User: Which surface of the target, a DUF4258 domain-containing protein, does this 88-residue minibinder cover?

Target: MSDLLPFPLSKKKALEIIRELSIGSERVFYSKHARSRMIEREITMPDVMECLRRGQVTDGPYQAPGGDWRFTISWFRAGSPLQIVGAIDVDEDGKYLVIVTTMQRER

Starting design: MSEEFRLALGRLRRFLYAHGPGGPEGPPTAEQMAENVRAAEVALRRLGDPEVRAAYERFLRIYEAGRDAYDAHERFLELLVEVYARQQ

The two are predicted to dock like this:
Amino acid sequence: MSDLLPFPLSKKKALEIIRELSIGSERVFYSKHARSRMIEREITMPDVMECLRRGQVTDGPYQAPGGDWRFTISWFRAGSPLQIVGAIDVDEDGKYLVIVTTMQRER
Amino acid sequence: MSEEFRLALGRLRRFLYAHGPGGPEGPPTAEQMAENVRAAEVALRRLGDPEVRAAYERFLRIYEAGRDAYDAHERFLELLVEVYARQQ
Repeated sequence: MSDLLPFPLSKKKALEIIRELSIGSERVFYSKHARSRMIEREITMPDVMECLRRGQVTDGPYQAPGGDWRFTISWFRAGSPLQIVGAIDVDEDGKYLVIVTTMQRER
Repeated sequence: MSEEFRLALGRLRRFLYAHGPGGPEGPPTAEQMAENVRAAEVALRRLGDPEVRAAYERFLRIYEAGRDAYDAHERFLELLVEVYARQQ
């Protein structure tokens, strides 16, 4: 139960988990910072979900000091790359994703 | 990091993101708040650090005053992880 994530978490396995968790939206959460950046850059929740479902991991996964696994996933959107910095984490209910921030060039 | 502490930390993070401003679950219910308190107590007992406990109590005061407590909870989590790492 407690050991829901392999250690170390490979890029391939991280992407598999990201795809699994992004089938629906109920296990994807957004930090306050990510929400602010999305408003600022006019990035929508559907844009983020498409990146999670179709993008490629371009950085990480790296384990943060708090035990969550940080990654960057990237997908093309509106004429430029959209990058999502996220985290894979666990609690008693299972795995979930947090969107930590979003980045898009030339805005 | 022990299993109990890791799961408590994950619960605390999920609470922050689910119930913060614009969060998909809206304001926490009494039950959800009780879950947060339980997870915090697990983590606070493990550390035994009064500064981290004071940070959580500050969050509670802001929350109970009906104010936006997101930044206080986030700061609590940052301090929690920092102190945990220092004790290793």

Reply: It covers a patch of strands and loops bearing the target's Phe29, Val90, Tyr96 and Val98, flanked by acidic residues such as Asp68 and Asp89 and by a helix carrying Lys32 and Arg35. The binder meets it with helix 1, the following loop and helix 4. All structures and outcomes here are computed predictions, untested by experiment.

User: What does p.Asp71Asn do to the starting design?

Reply: The variant is predicted to bind worse. Asp71, in the binder's helix 4, forms a salt bridge with the target's Lys32, whereas the similarly sized but neutral asparagine only grazes it. The charge seems to be what counts.

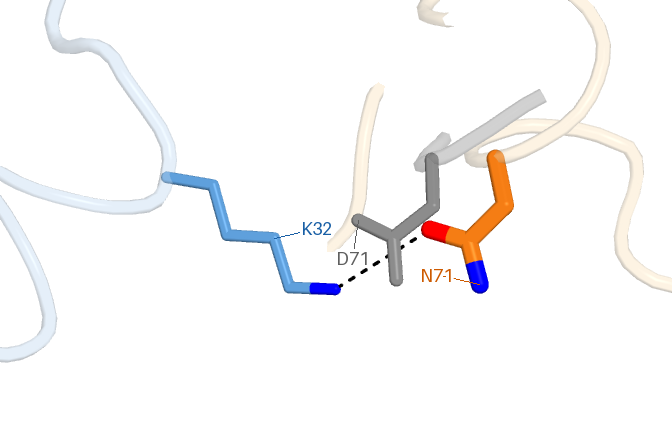
The p.Asp71Asn mutation beside Lys32, with the old side chain gray, the new one orange and target residues blue. These views use one predicted model apiece and draw its polar contacts as dashes; some don't hold up in repeat predictions, and the text doesn't count them.

User: How does p.Gly20Leu fare?

Reply: It is predicted to bind far better, and becomes the working design. Neither glycine nor leucine at this loop position keeps a steady contact with the target, though the binder's Tyr17 gains one with the target's Phe29. Replacing a flexible glycine may steady the loop and the nearby end of helix 1.

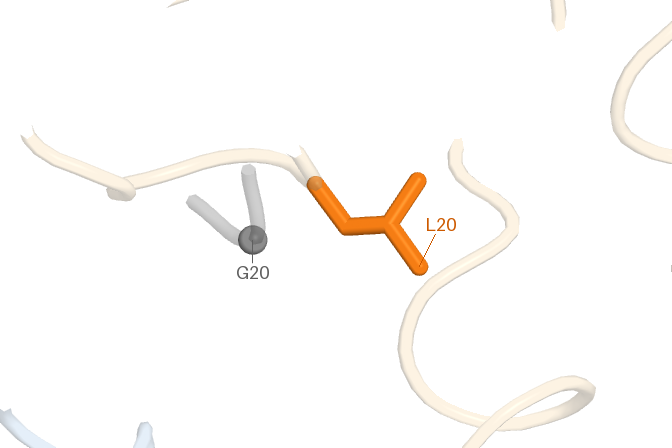
The p.Gly20Leu mutation, with no target residue close enough to draw.

User: What about p.Leu7Lys?

Reply: Predicted binding is far worse. Leu7, in helix 1, rests against the target's Val90, Asp91 and Glu92, while lysine finds no lasting partner despite the nearby acids. The binder's Arg13 gains contact with the target's Gly66, but its Arg14 loses a backbone hydrogen bond to the target's Tyr96. This spot apparently needs a nonpolar fit more than a complementary charge.

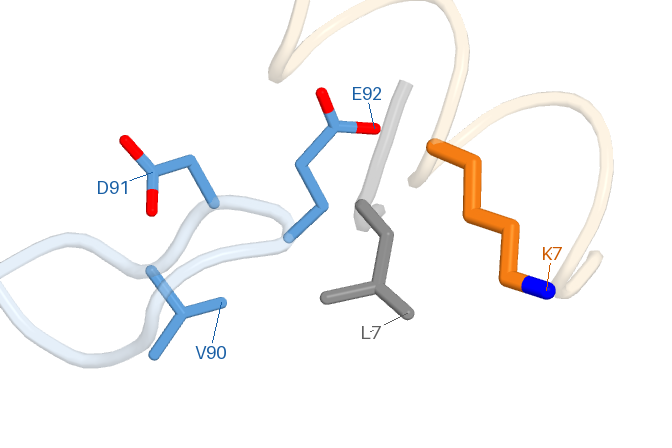
The p.Leu7Lys mutation near the target's Val90, Asp91 and Glu92.

User: And p.Ala43Val together with p.Tyr63Phe?

Reply: The pair is predicted to bind better, so both join Leu20 in the working design. The positions lie in helices 2 and 3, and neither steadily touches the target before or after. Elsewhere, the binder's Arg13 gains contact with the target's Gly66. The more hydrophobic side chains might improve the binder's own packing, but neither mutation can be credited alone.

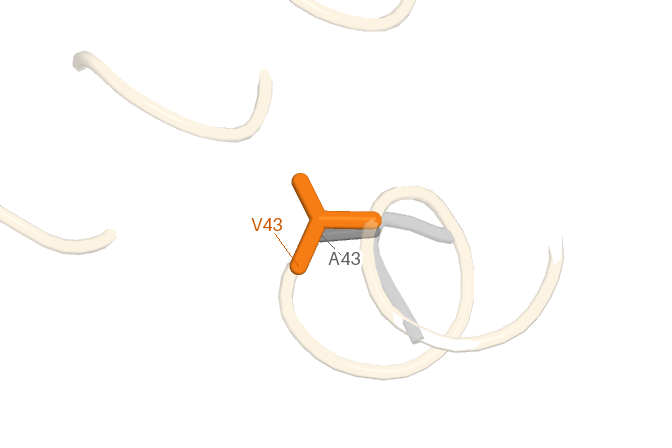
The p.Ala43Val mutation, with no target residue near enough to show.

User: What happens with p.Pro21Trp and p.Tyr70Leu?

Reply: This variant is predicted to bind far worse, and cannot be placed reliably on the target. In the working design, the loop residue Pro21 makes a backbone hydrogen bond to the target's Arg35, while Tyr70 in helix 4 lies against the target's Lys32 and hydrogen-bonds to its backbone. A leucine side chain cannot make that bond, and tryptophan may crowd the loop. Either could be responsible.

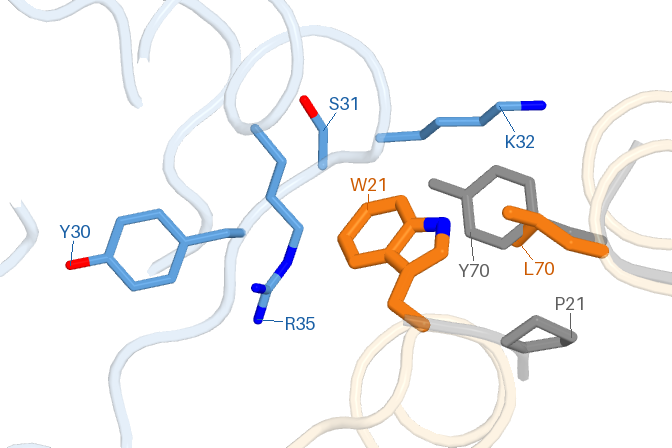
The p.Pro21Trp and p.Tyr70Leu mutations with the target's Tyr30, Ser31, Lys32 and Arg35.

User: How about p.Glu3Ala with p.Tyr70Phe?

Reply: Together they are predicted to bind far worse. Glu3, in helix 1, leans on the target's Leu4, which alanine scarcely reaches. Phe70 still lies against the target's Lys32 but lacks the hydroxyl that bonds to its backbone. Both losses are plausible causes, and this variant cannot separate them.

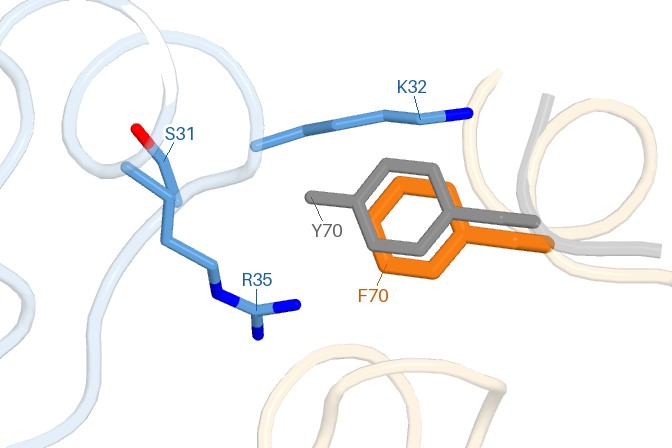
The p.Tyr70Phe mutation near the target's Ser31, Lys32 and Arg35.

User: What does p.Glu3Phe do by itself?

Reply: Binding comes out far worse in the prediction. Phenylalanine trades the contact with the target's Leu4 for one with the target's Met1. The binder's Arg11 gains packing against the target's Glu92, but its Leu7 loses the target's Val90, so the ring may shift this end of helix 1. Since a change at position 3 can be so costly alone, the previous result cannot be pinned on Phe70.

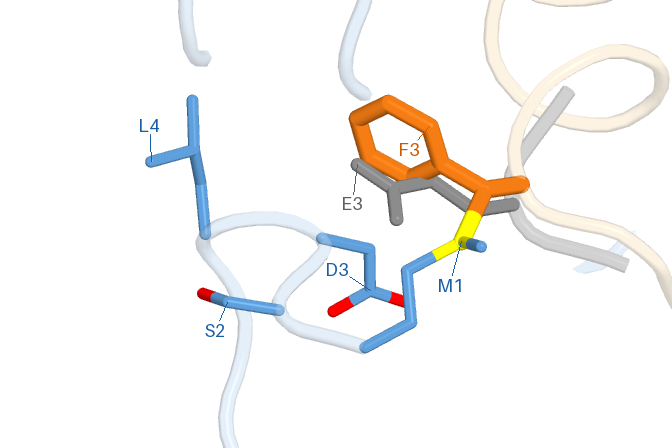
The p.Glu3Phe mutation beside the target's Met1, Ser2, Asp3 and Leu4.

User: And p.Val37Arg?

Reply: It is predicted to bind about as well as the working design, which keeps valine. Neither side chain at this helix 2 position has a stable target contact, which probably explains why the added size and charge matter so little.

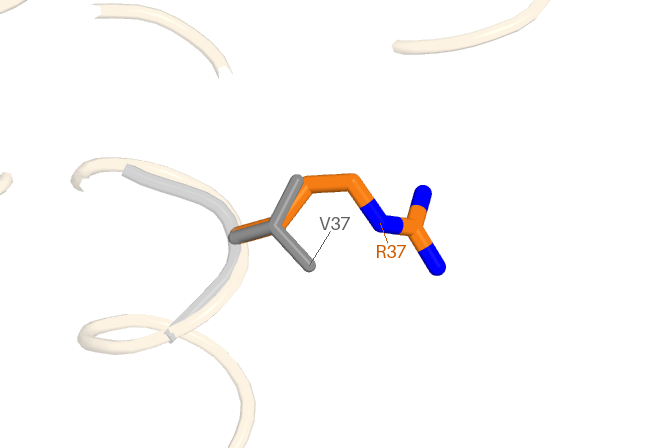
The p.Val37Arg mutation, with no target residue within drawing range.

User: What is the effect of p.Glu25Ile?

Reply: The variant is predicted to bind worse. Glutamate and isoleucine at this loop position both just brush the target's Phe29, and the binder's Arg6 even gains a hydrogen bond to the backbone of the target's Gly67. These contacts do not explain the decline.

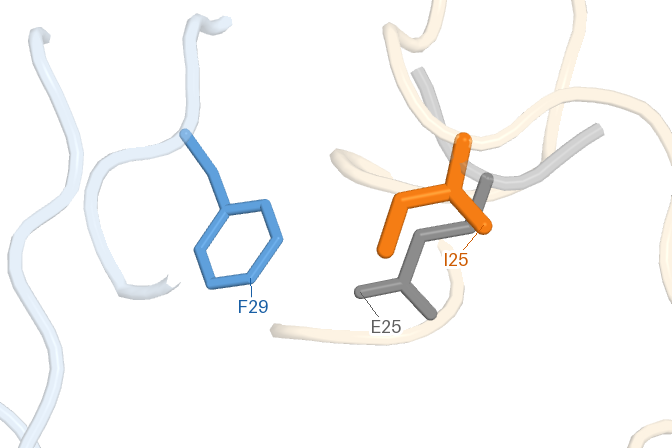
The p.Glu25Ile mutation near the target's Phe29.

User: What if p.Leu9Phe is combined with p.Arg13Gln?

Reply: The combination is predicted to bind far worse, and in a different pose. Both residues are in helix 1. Leu9 ordinarily touches the target's Gly66, while Arg13 touches that glycine, hydrogen-bonds to its backbone and forms salt bridges with the target's Asp68 and Asp89. In the variant, Phe9 meets the target's Thr44, Met45 and Pro46, and Gln13 sits against Thr44 and bonds to the backbone of the target's Ile43 and Met45. Losing the charge may release the helix from its site, though the larger Phe9 could contribute.

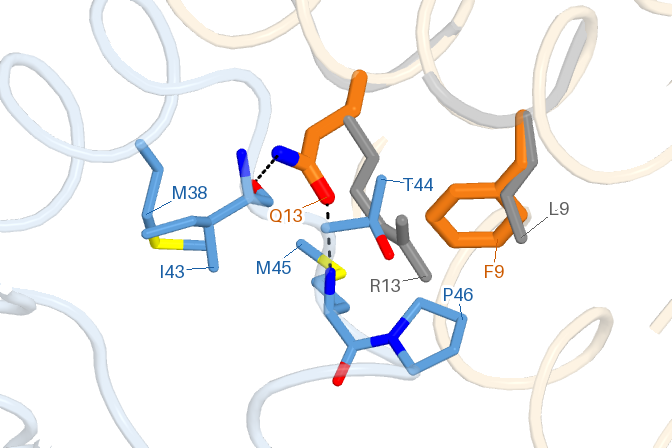
The p.Arg13Gln and p.Leu9Phe mutations with the target's Met38, Ile43, Thr44, Met45 and Pro46, the old binder laid onto the new pose.

User: How does p.Pro21Asp turn out?

Reply: It is predicted to bind better and is carried into the working design. Aspartate keeps proline's backbone hydrogen bond to the target's Arg35, adds a salt bridge with that arginine and settles against the target's Lys32. A small acidic side chain seems well matched to this positively charged helix.

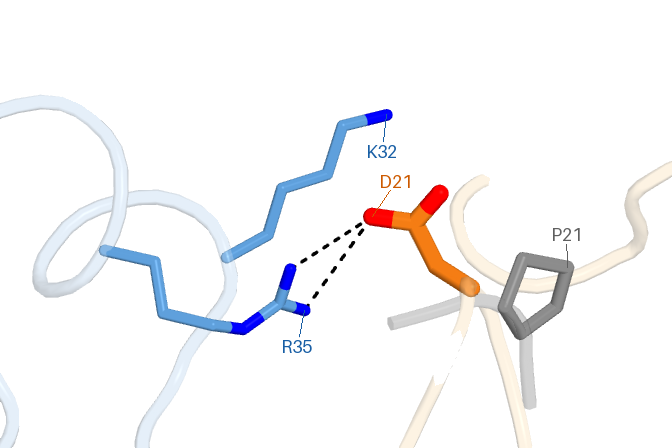
The p.Pro21Asp mutation beside the target's Lys32 and Arg35.

User: What about p.Met1Lys?

Reply: The prediction is that it binds worse. The binder's Met1, ahead of helix 1, lies against the target's Gly66, while lysine makes no steady contact. The binder's Arg13 also loses its hydrogen bond to the Gly66 backbone. A nonpolar side chain probably covers this glycine better than a charged one that favors water.

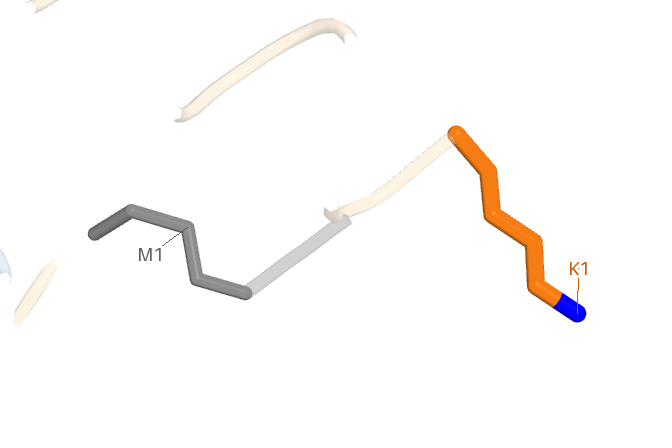
The p.Met1Lys mutation, with the old binder laid onto the new pose and no target residue close enough to draw.

User: And p.Gly10Met with p.Glu25Ile?

Reply: This pair is predicted to bind far worse. Gly10, in helix 1, makes a backbone hydrogen bond to the target's Tyr96. Methionine instead presses against the target's Val90, Asp91 and Glu92, and the binder's Leu7 loses Val90 and Asp91. The binder's Met1 also leaves the target's Gly66, and Ile25 drifts from the target's Phe29, although the binder's Asp68 gains a salt bridge with the target's Lys32. Ile25 alone carried a smaller predicted cost in an earlier working design, so Met10 likely adds to it by intruding on Leu7's space.

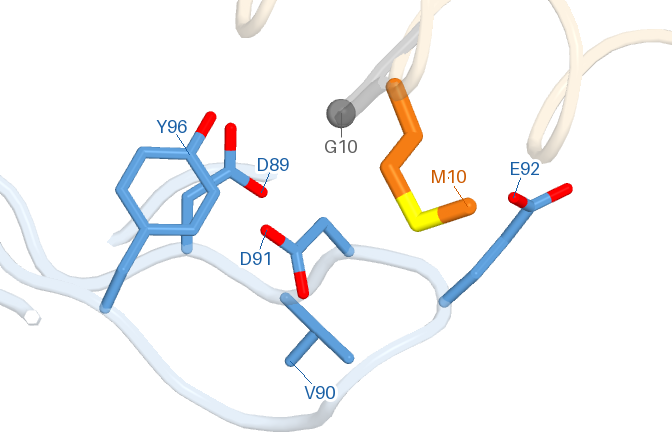
The p.Gly10Met mutation with the target's Asp89, Val90, Asp91, Glu92 and Tyr96.

User: What does p.Leu7Ile do?

Reply: It is predicted to bind far worse. Where leucine spans the target's Val90, Asp91 and Glu92, isoleucine reaches only Glu92. The two are isomers, but isoleucine branches closer to the backbone. Taken with the lysine variant, this suggests that the site needs leucine's shape as well as its hydrophobicity.

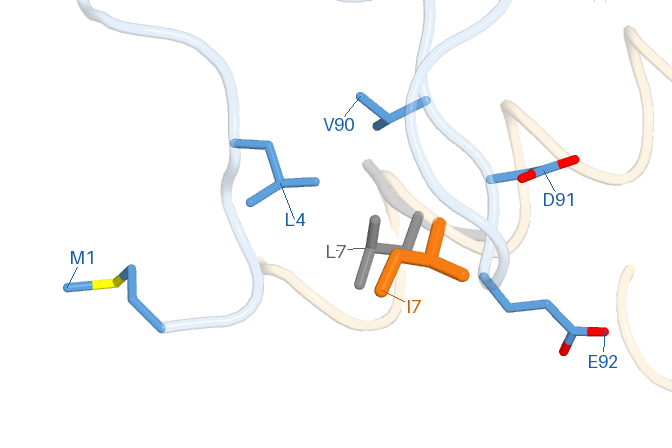
The p.Leu7Ile mutation with the target's Met1, Leu4, Val90, Asp91 and Glu92.

User: How do p.Arg13Met and p.Asp68Gln fare together?

Reply: Predicted binding is far worse, and no dependable placement emerges. The binder's Asp68, in a loop, only skims the target's Lys32. Arg13, by contrast, pairs with the target's Asp68 and Asp89 and bonds to the backbone of its Gly66, and methionine can do neither. Arginine's loss is the likelier cause, consistent with the Gln13 variant, though neither variant changes it alone.

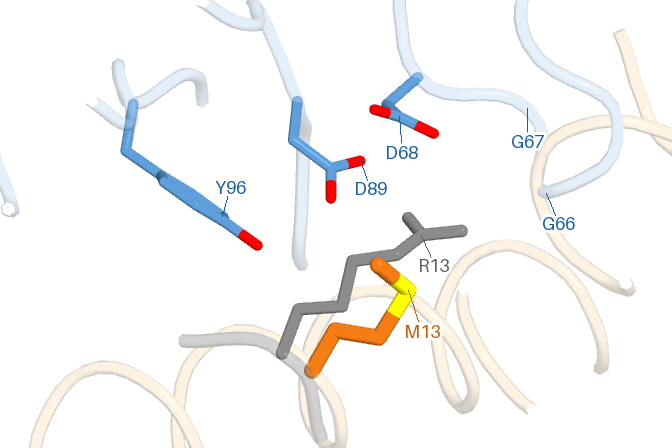
The p.Arg13Met mutation with the target's Gly66, Gly67, Asp68, Asp89 and Tyr96, the variant laid onto the earlier design's pose.

User: And p.Asp71Lys?

Reply: This one is predicted to bind worse. The salt bridge from position 71 to the target's Lys32 disappears, and the new lysine has no steady contact. The binder's Asp21 forms its own bridge to Lys32, perhaps softening the loss. As with asparagine, the result suggests that an acid suits position 71.

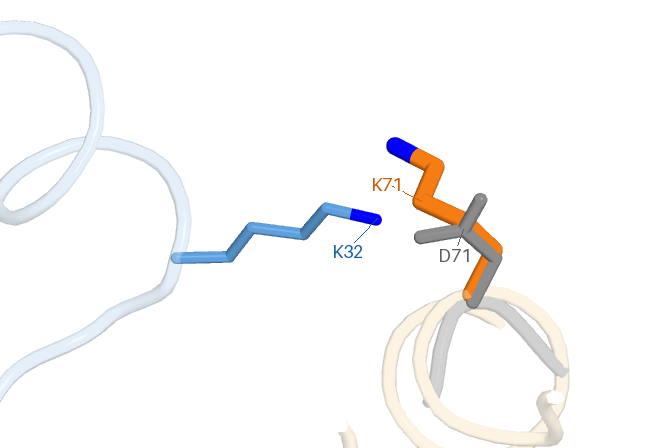
The p.Asp71Lys mutation near the target's Lys32.

User: What about p.Leu7Ile with p.Leu9Phe?

Reply: The variant is predicted to bind far worse. Ile7 touches the target's Asp91 and Glu92 but misses Val90, while Phe9 keeps leucine's contact with the target's Gly66. The binder's Tyr17 and Val81 lose the target's Phe29 and Gly66, respectively. Ile7 alone already carries a large predicted penalty, so Phe9 offers no rescue, and its own effect remains unclear.

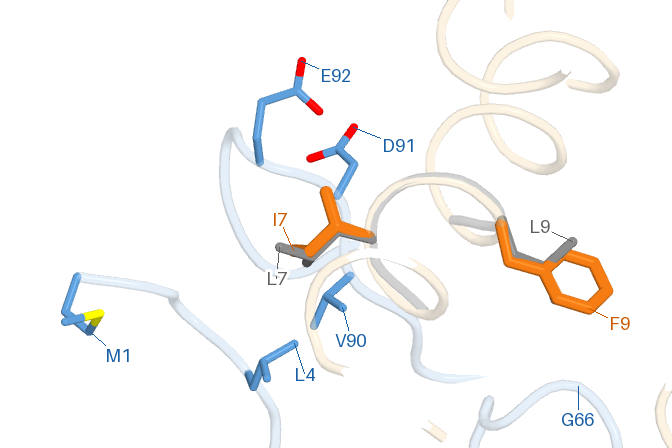
The p.Leu7Ile and p.Leu9Phe mutations with the target's Met1, Leu4, Gly66, Val90, Asp91 and Glu92.

User: Which design is best overall?

Reply: The working design with p.Gly20Leu, p.Pro21Asp, p.Ala43Val and p.Tyr63Phe. It is predicted to bind far better than the start, with a confidently modelled interface.

Final design: MSEEFRLALGRLRRFLYAHLDGGPEGPPTAEQMAENVRAAEVVLRRLGDPEVRAAYERFLRIFEAGRDAYDAHERFLELLVEVYARQQ

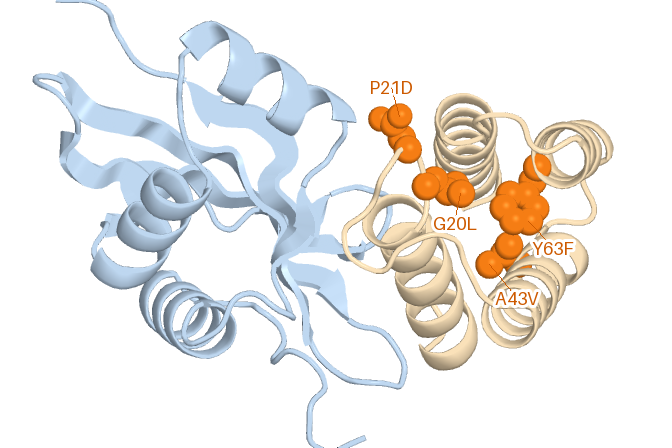
The final complex, with the target pale blue, the binder pale orange and side chains that differ from the start as orange spheres.

User: So what does this target want from a binder?

Reply: The predictions favor a closely fitted helix 1, with leucine at position 7 against the target's Val90, glycine at 10 beside its Tyr96, and arginine at 13 between its Asp68 and Asp89, though the evidence for 10 and 13 comes from paired mutations. The binder's Arg14, Tyr17, Ala18 and Pro24 cover the target's Phe29, and its nonpolar Met1, Leu9 and Val81 cover the target's Gly66.

Facing the target's Lys32 and Arg35, they favor aspartates at 21 and 71, with Tyr70 reaching the Lys32 backbone. Away from direct contact, they favor leucine at 20, and Val43 with Phe63 as a pair.

They argue against lysine at 1 or 7, isoleucine at 7 or 25, phenylalanine at 3, and removing the negative charge at 71. Bulk at 10, a neutral side chain at 13 and loss of the hydroxyl at 70 are probably also best avoided.